A nanobody against a Branchiostoma retinoic acid-binding protein homolog

The target is cellular retinoic acid-binding protein 2-like from Branchiostoma, possibly one domain of it: MPFDLAEFNGTWRLSRHENYREFLRKIGIPEECVAGALEVTTEAEVTQEDDVITWTGTTGAQKAVSSFRLGEEFEEEHLGGKKKVMYRWEENSLVSSYQDWDGTGLKVTITRQLQGDTLDLTMTAGDVTCHVQSVRC

The starting binder is a nanobody (VHH): QVKLQESGGGLVQPGGSLRLSCASSVPLRKLKSHGWYRQAPGKQRELVAGISRDGKTKYADSVKGRFTISRDDAKNTVFLQMNSLTTEDTAVYYCNAGLQYFDAYLEYWGQGTQVTVSS

Here is the predicted structure of the unmutated complex.
């Protein structure tokens, strides 16, 4: 592993974004929830045992947990539905890809690039691309 | 944005029943889960009952068999039927709704309704 995934650990606060509301709408965040989604602060804890990576996101008292192997498809739960996803390490980024986000063939890709205390996300849903920057706090 | 409003609380004698309602400002299906929490004086808020979009339910051990959570999508309302109440059930009851996306969780709370079980 050329990169230690535990470097993603921390509490992340959104600092800048471009086109993020349109991305949230495109992936199915209800309009009534979009403003709240822009305000979320999450704690990430990444652990690895053998080739199994466990990513735990914590918001308040709620946890979202994914356990996976790079290059292997598995299911995550988002927006009340199960979604098939595969994670890969590409160059300097952790990339997750959903080939059919909502049953209509909508492709979603999340590219995560860490630079010290700054986390840069490029997220694409169909023809909608957004950029989000968060800072460790 | 999403607003949740509880009603149906009050004073009731031990062994009695109450039905709590939680009205949502949005269709229930727009969120993944709905639930009821409670907080007694000097205690932490605890889950009482939850119901998912597909109708699956869960209950705290202390209320199983006595409480029933249900939903009416046409009325945008979640209910908690509370039977065989005891003084241990005295608490503020909060309606909750949530939605998970990626590694984050959106959570919405009502303002709470008091339930007091007393002779």
């Amino acid at each position: 592993m050329p990169f230690d995934l535990a470097e993603f650990n921390g509490t992340w606060r959104l600092s800048r974004h471009e086109n993020y509301r349109e991305f949230l709408r495109k992936i199915g965040i209800p309009e009534e929830c979009v403003a709240g989604a822009l305000e979320v602060t999450t704690e990430a804890e990444v652990t690895q045992e053998d080739d199994v990576i466990t990513w735990t996101g914590t918001t308040g008292a709620q946890k979202a947990v994914s356990s996976f192997r790079l290059g292997e498809e598995f299911e995550e739960e988002h927006l009340g539905g199960k979604k098939k996803v595969m994670y890969r390490w590409e160059e300097n980024s952790l990339v997750s890809s959903y080939q059919d986000w909502d049953g209509t063939g909508l492709k979603v890709t999340i590219t995560r690039q860490l630079q010290g205390d700054t986390l840069d996300l490029t997220m694409t849903a169909g023809d909608v691309t957004c950029h989000v920057q968060s800072v460790r706090c | 944005q999403v607003k949740l409003q509880e009603s149906g609380g009050g004073l009731v004698q031990p062994g009695g029943s109450l039905r709590l309602s939680c009205a949502s400002s949005v269709p229930l299906r727009k969120l993944k889960s709905h639930g009821w929490y409670r907080q007694a004086p000097g205690k932490q808020r605890e889950l009482v009952a939850g119901i998912s979009r597909d109708g699956k339910t869960k209950y705290a051990d202390s209320v199983k068999g006595r409480f029933t959570i249900s939903r009416d999508d046409a009325k945008n309302t979640v209910f908690l039927q509370m039977n065989s109440l005891t003084t241990e059930d005295t608490a503020v009851y909060y309606c909750n709704a949530g939605l998970q996306y990626f590694d984050a969780y959106l959570e919405y709370w009502g303002q709470g309704t008091q339930v007091t079980v007393s002779s």

The site lies between the target's helices, which contribute Phe23, Ile27, Cys33 and Ala37, and the strands and loops carrying Trp55, Gln62 and Glu77 through Gly80. The binder's CDR3 makes most of the contacts, with CDR1 and CDR2 alongside. Numbering is sequential along each chain and follows no antibody scheme. All structures and binding outcomes here are computed from models, and none is measured. Each variant is built on and compared with the incumbent, the best design so far.

We begin with p.Leu106Arg in CDR3, where the leucine rests against target Gly36 and Ala37. Computed binding goes down. The arginine hydrogen-bonds to the Gly36 backbone but leaves Ala37, and the salt bridges from CDR1 disappear. This patch of helix probably suits a nonpolar side chain better than a charged one.

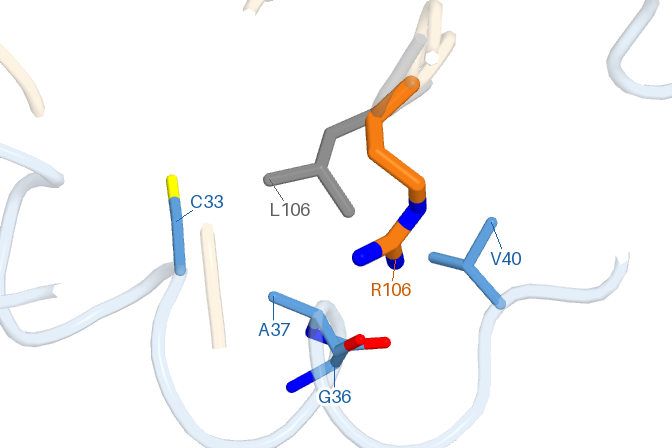
Close-up of p.Leu106Arg with target Gly36 and Ala37, showing the old side chain in gray, the new one in orange and target residues in blue. Only one of the repeated predictions is pictured each time, with dashes for its possible hydrogen bonds; only those that persist from model to model count as bonds in the text.

The substitution p.Tyr101Arg replaces a CDR3 ring that lies on target Ile29 and Ala37 and hydrogen-bonds to the Ala37 backbone. The variant scores far below the incumbent. It cannot be placed reliably on the target, so there are no new contacts to read, but a charge is likely costly among these hydrophobic residues.

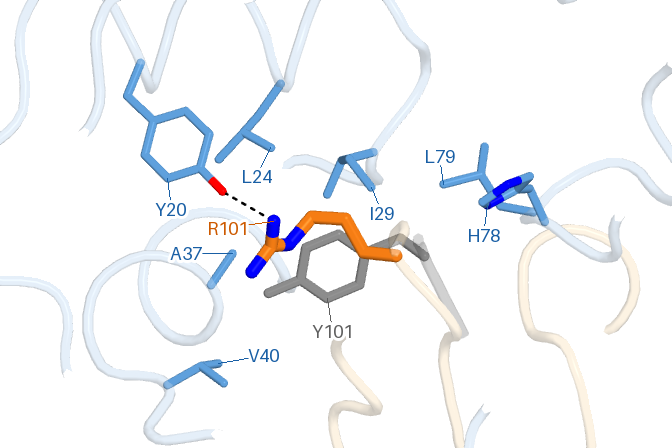
Position 101 in p.Tyr101Arg, with target Leu24, Ile29, Ala37 and Leu79.

In p.Ala104Ile, the original CDR3 alanine only grazes target Val40, Thr42 and Thr59. Computed binding is essentially unchanged, and the starting design stays. The isoleucine does reach Val40, while CDR1 trades some contacts for others. There seems to be room here, but little reward for filling it.

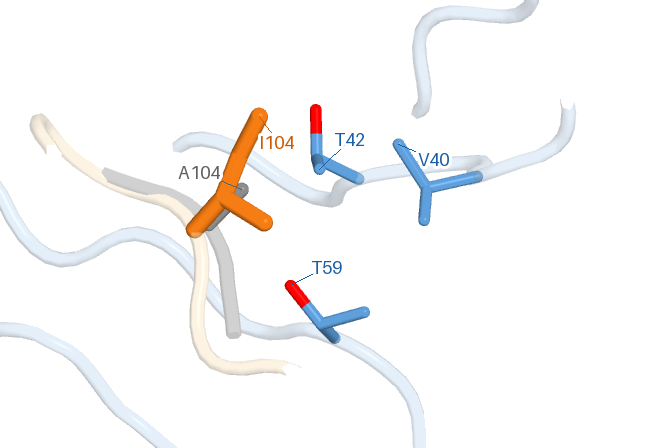
The p.Ala104Ile substitution beside target Val40, Thr42 and Thr59.

Binder Tyr105 leans on target Gln62 and hydrogen-bonds through its own backbone to Thr59. With p.Tyr105Val, the design scores level with the incumbent and is not kept. Valine preserves both interactions and also touches target Ala64, which suggests that the aromatic ring is dispensable.

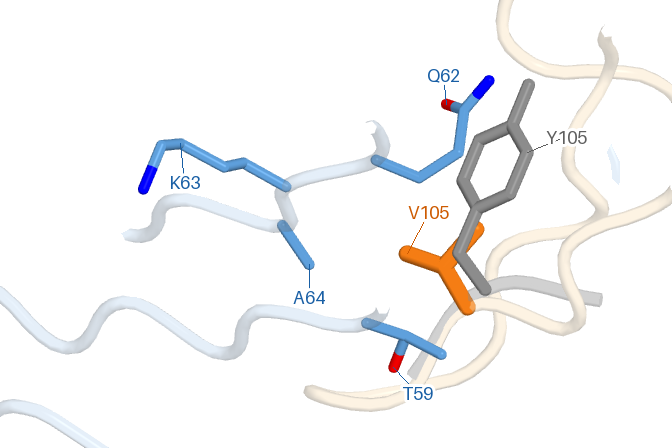
Close-up of p.Tyr105Val with target Thr59, Gln62 and Ala64.

In CDR1, p.Lys30Ser shortens a side chain that lies against target Pro30 and forms a salt bridge with target Glu32. Computed binding drops. Serine keeps the Pro30 contact but loses the bridge. That bridge also vanishes in the two preceding variants at no net cost, so the lysine's length or overall charge may matter more than this particular pairing.

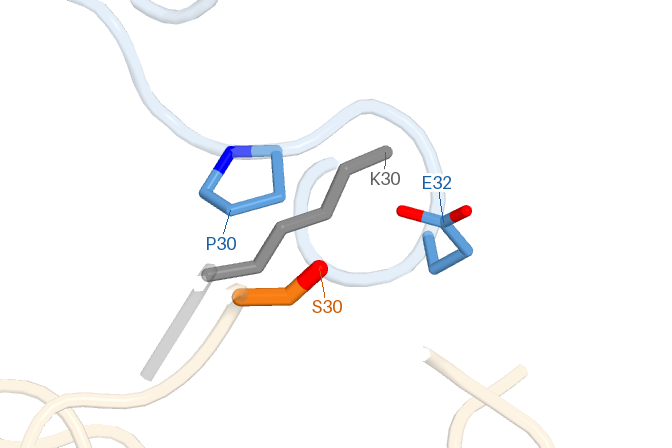
The p.Lys30Ser substitution next to target Pro30 and Glu32.

In CDR2, p.Arg53Phe removes an arginine that hydrogen-bonds to the backbone of target Leu79. The variant scores about the same as the incumbent, which remains in place. The phenylalanine finds no lasting partner on the target, so the arginine's hydrogen bond is apparently worth little.

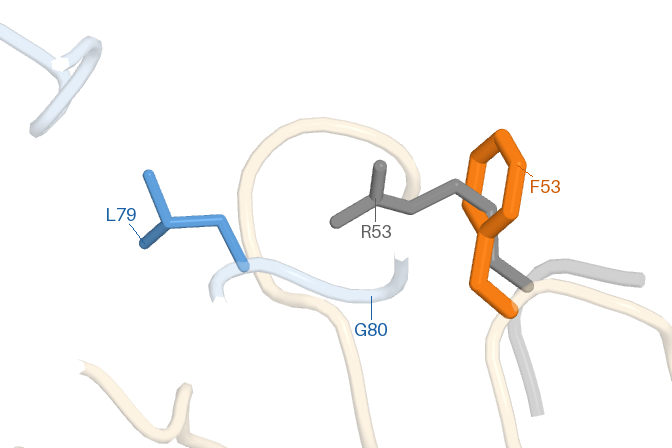
Close-up of p.Arg53Phe with target Leu79 and Gly80.

Next is p.Gln100Trp. This CDR3 glutamine touches target Ala64, hydrogen-bonds to the Glu77 backbone and pairs main chain to main chain with Leu79. Computed binding falls sharply. Tryptophan retains the pairing and spreads over target Gln62, Lys63 and Ala64, but the bond to Glu77 is gone. Extra surface seems a poor exchange for a slim, well-placed polar group.

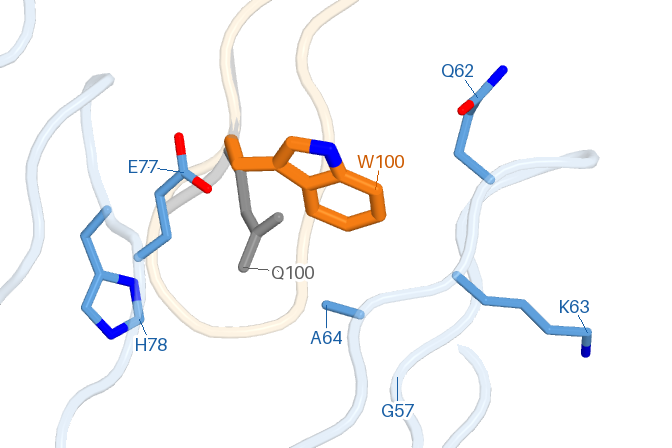
The p.Gln100Trp substitution among target Gln62, Lys63, Ala64 and Glu77.

The substitution p.Phe102Tyr adds a hydroxyl to a CDR3 ring enclosed by target Phe23, Ile27, His78, Tyr98, Trp101 and Ile110. This variant lands far below the incumbent. Its backbone still bonds to His78, but the ring now packs only against target Ile110 and Met123. The pocket probably cannot accommodate the hydroxyl's bulk and polarity without displacing the ring.

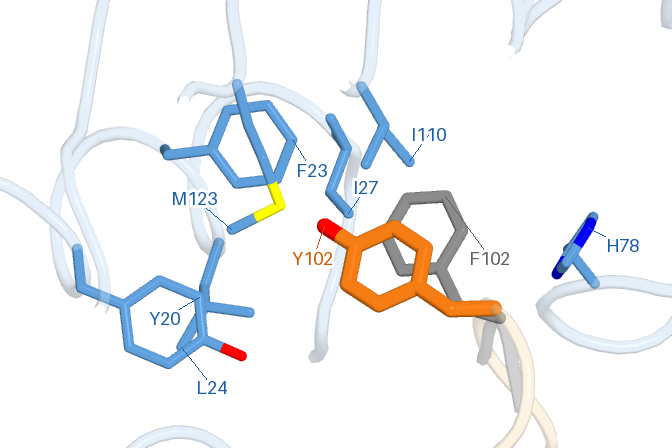
Close-up of p.Phe102Tyr with target Phe23, Ile27, His78, Ile110 and Met123.

The pair p.Leu99Asp/p.Tyr108His alters both ends of CDR3, where the leucine contacts target Pro30 and Leu79 and the tyrosine covers target Cys33. Computed binding goes down steeply, and the modelling yields no trustworthy arrangement of the complex. An aspartate among nonpolar neighbors is a plausible cause, though the two effects cannot be separated.

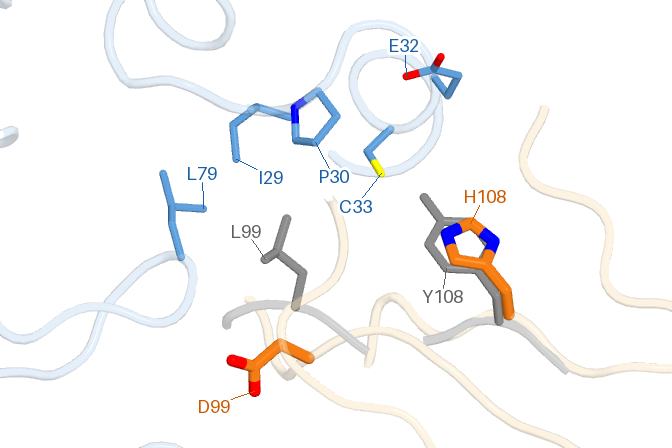
The p.Leu99Asp/p.Tyr108His variant laid onto the earlier design's pose, with target Pro30, Cys33 and Leu79.

With p.Arg53Tyr/p.Tyr101Phe we return to the arginine bonded to the target's Leu79 backbone and the tyrosine lying on its Ile29 and Ala37. The variant scores above the incumbent and takes its place. Binder Tyr53 hydrogen-bonds to target Glu77 and packs against Glu77, Gly80 and Gly81, contacts that phenylalanine did not make. Binder Phe101 gives up the bond to Ala37 but adds target Leu24 to its packing, and binder Arg29 gains a main-chain bond to target Gly80. Each ring appears well matched to its surroundings, one partly polar and one greasy, but neither can be credited alone.

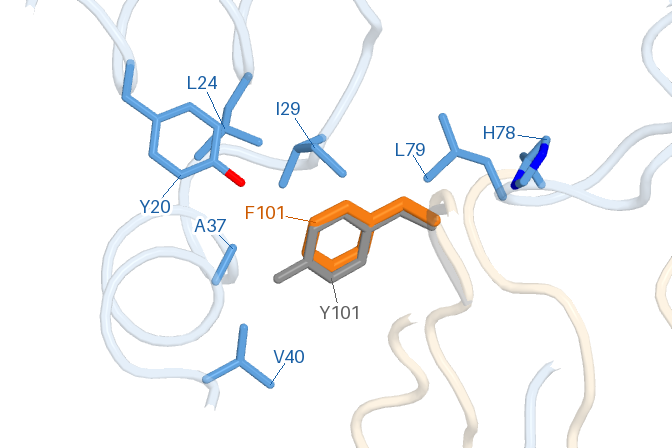
The p.Tyr101Phe substitution with target Leu24, Ile29 and Ala37.

On this background comes p.Lys32Asn/p.Tyr108Arg. The CDR1 lysine forms a salt bridge with target Glu77 and a main-chain bond with Leu79, while the tyrosine sits on target Cys33. Computed binding declines. The asparagine bonds to the target backbone at Leu79 and Gly80 but leaves Glu77, and the arginine merely brushes target Gly36. Losing either the charge pair or the cover on Cys33 could be responsible.

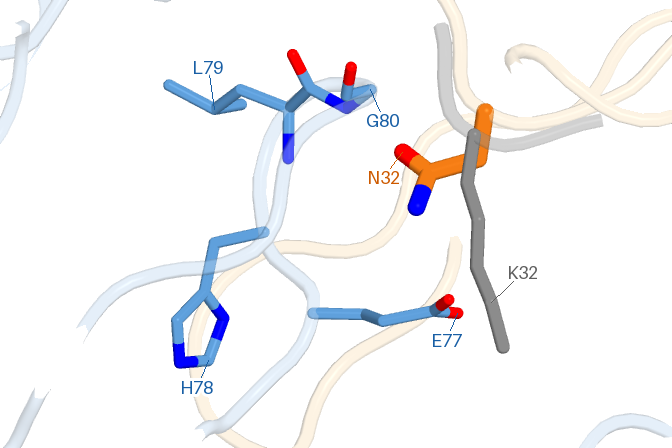
Close-up of p.Lys32Asn with target Glu77, Leu79 and Gly80.

In p.Tyr105Asp, the residue replaced is again the tyrosine that touches target Gln62 and bonds through its backbone to Thr59. The design scores far below the incumbent. Aspartate keeps both interactions, so the local contacts do not explain the drop, although some contacts near the binder's N terminus and in CDR1 are lost. Since valine was tolerated, the negative charge is the likelier problem, perhaps because binder Asp103 and Glu107 are close by.

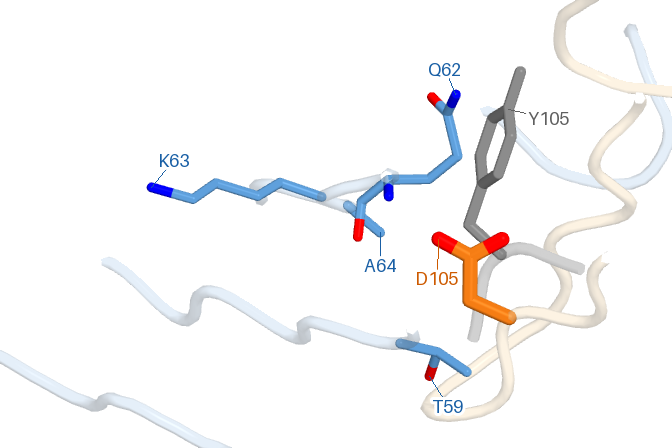
The p.Tyr105Asp substitution beside target Thr59, Gln62 and Lys63.

The variant p.Arg29Lys/p.Tyr53Asn changes the CDR1 residue whose main chain bonds to target Gly80, along with the CDR2 ring lying over target Glu77, Gly80 and Gly81. Computed binding goes down. Neither new residue holds a consistent contact with the target. Asparagine may be too short to stand in for tyrosine, though the lysine could share the blame.

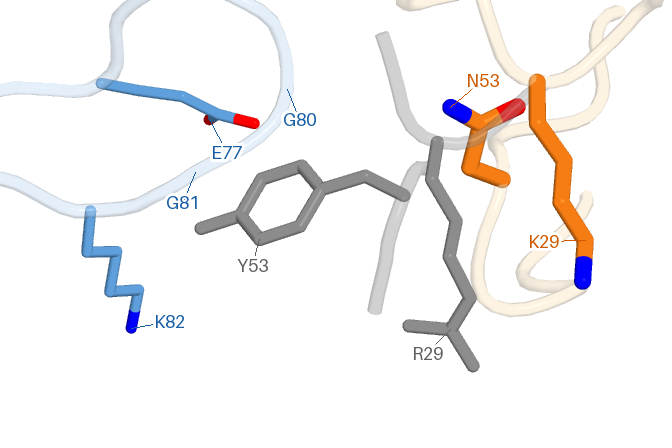
Close-up of p.Arg29Lys/p.Tyr53Asn with target Glu77, Gly80 and Gly81.

In the incumbent, binder Lys30 touches target Pro30, and binder Leu106 now rests on target Val40. Combining p.Lys30Arg/p.Leu106Phe leaves computed binding about where it was, and the pair is not carried forward. Arginine keeps the Pro30 contact, and phenylalanine adds target Thr59 to Val40, while binder Phe101 slips off target Ala37. Unless opposite effects cancel, position 30 accepts another long basic residue and position 106 another hydrophobic one.

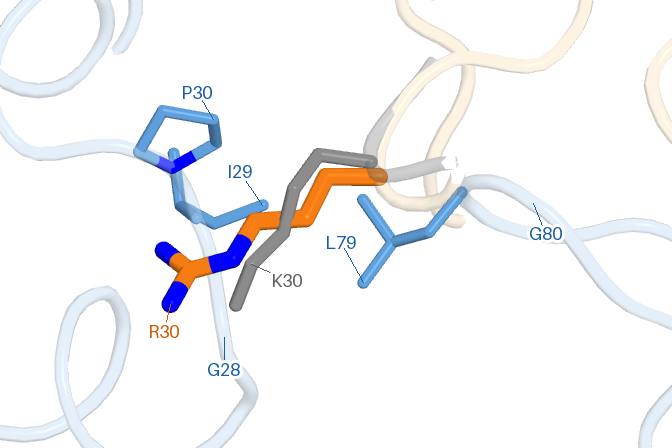
The p.Lys30Arg substitution with target Gly28, Ile29 and Pro30.

Then p.Tyr53His/p.Ala104Tyr replaces the tyrosine bonded to target Glu77 and the alanine that skims target Val40, Thr42, Thr59 and Ala64. The result scores below the incumbent. Histidine contacts target Gly80 and bonds to its backbone but misses Glu77, while the new tyrosine packs on target Val40 and Thr42. The reduced reach at position 53 may be the cost, but a bulky residue at 104 could also contribute.

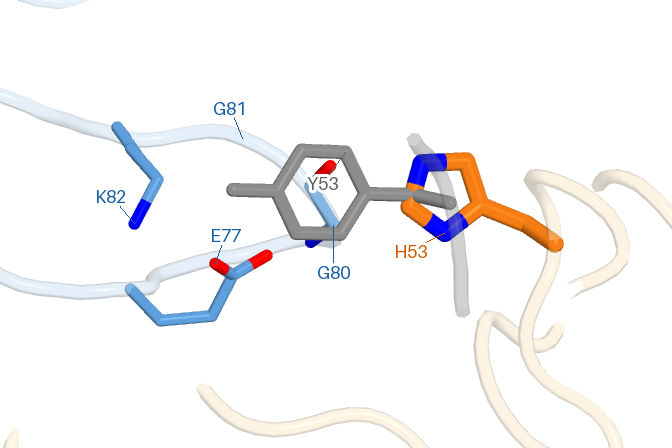
Close-up of p.Tyr53His with target Glu77, Gly80 and Gly81.

On its own, p.Arg29Ser shortens the CDR1 residue that meets target Gly80 through a main-chain hydrogen bond. Computed binding holds steady, and the incumbent is retained. Serine makes only glancing contact with Gly80, so neither the bond nor the arginine side chain seems essential. This points tentatively to position 53 as the source of the loss in p.Arg29Lys/p.Tyr53Asn.

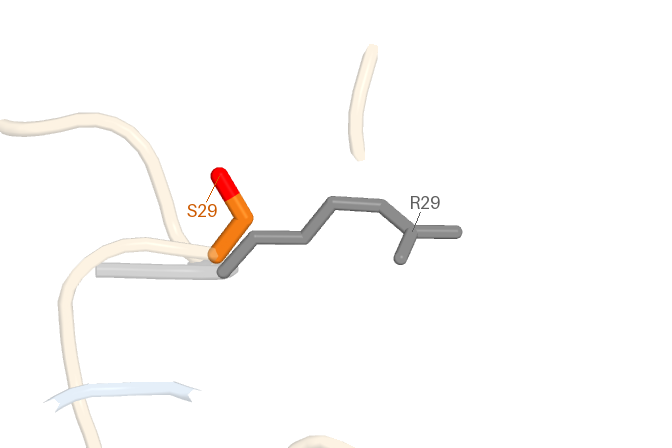
Close-up of p.Arg29Ser, with no target residue near enough to be drawn.

The substitution p.Leu31Phe enlarges a CDR1 residue that scarcely reaches target Leu79 and Gly80. Computed binding goes up, and the variant becomes the incumbent. Phenylalanine is just as peripheral, so its own contacts do not account for the gain. Elsewhere, binder Lys30 gains a bond to the target's Gly28 backbone and binder Leu99 packs on target Leu79, while binder Gln1 loses a bond to target Glu32. The ring may act indirectly, by shaping CDR1.

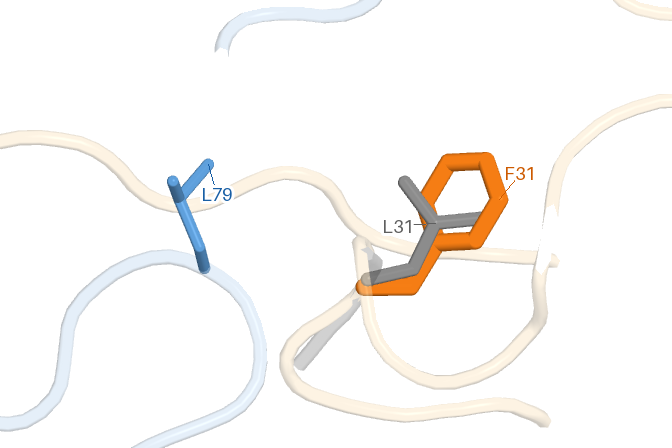
The p.Leu31Phe substitution beside target Leu79.

The best design overall therefore carries p.Leu31Phe/p.Arg53Tyr/p.Tyr101Phe. It scores far above the starting nanobody, and its interface is predicted with confidence.

Its sequence is: QVKLQESGGGLVQPGGSLRLSCASSVPLRKFKSHGWYRQAPGKQRELVAGISYDGKTKYADSVKGRFTISRDDAKNTVFLQMNSLTTEDTAVYYCNAGLQFFDAYLEYWGQGTQVTVSS

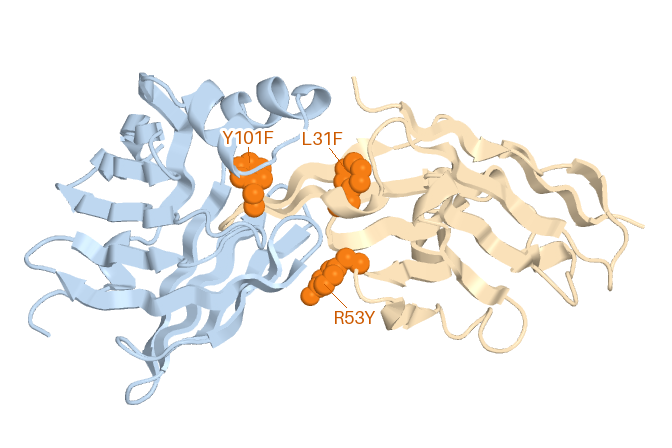
The whole final complex, with the target in pale blue, the binder in pale orange and the side chains that differ from the start as orange spheres.

For this target, the predictions favor a CDR3 with a hydrophobic core and well-placed polar groups around it. Binder position 102 wants phenylalanine in the pocket lined by target Phe23, Ile27, Tyr98, Trp101 and Ile110. Position 101 suits an uncharged aromatic ring against target Leu24, Ile29 and Ala37, and position 100 a glutamine that can reach the target's Glu77 backbone. Position 106 prefers a nonpolar residue, and paired substitutions argue for keeping binder Leu99 and Tyr108 near target Cys33. Binder Asp103 and Glu107 hydrogen-bond to target Trp55 and Gln62, but their importance is untested.

Outside CDR3, the models favor Tyr53 and Lys32 facing target Glu77, although the evidence for both comes from paired substitutions. They also favor a long basic residue at binder position 30 and phenylalanine at 31. Positions 29, 104 and 105 allow some latitude, taking serine, isoleucine and valine respectively. The changes predicted to hurt, and so to avoid, are arginine at 101 or 106, aspartate at 105 and probably 99, tryptophan at 100, serine at 30, and even a single added hydroxyl on the ring at 102.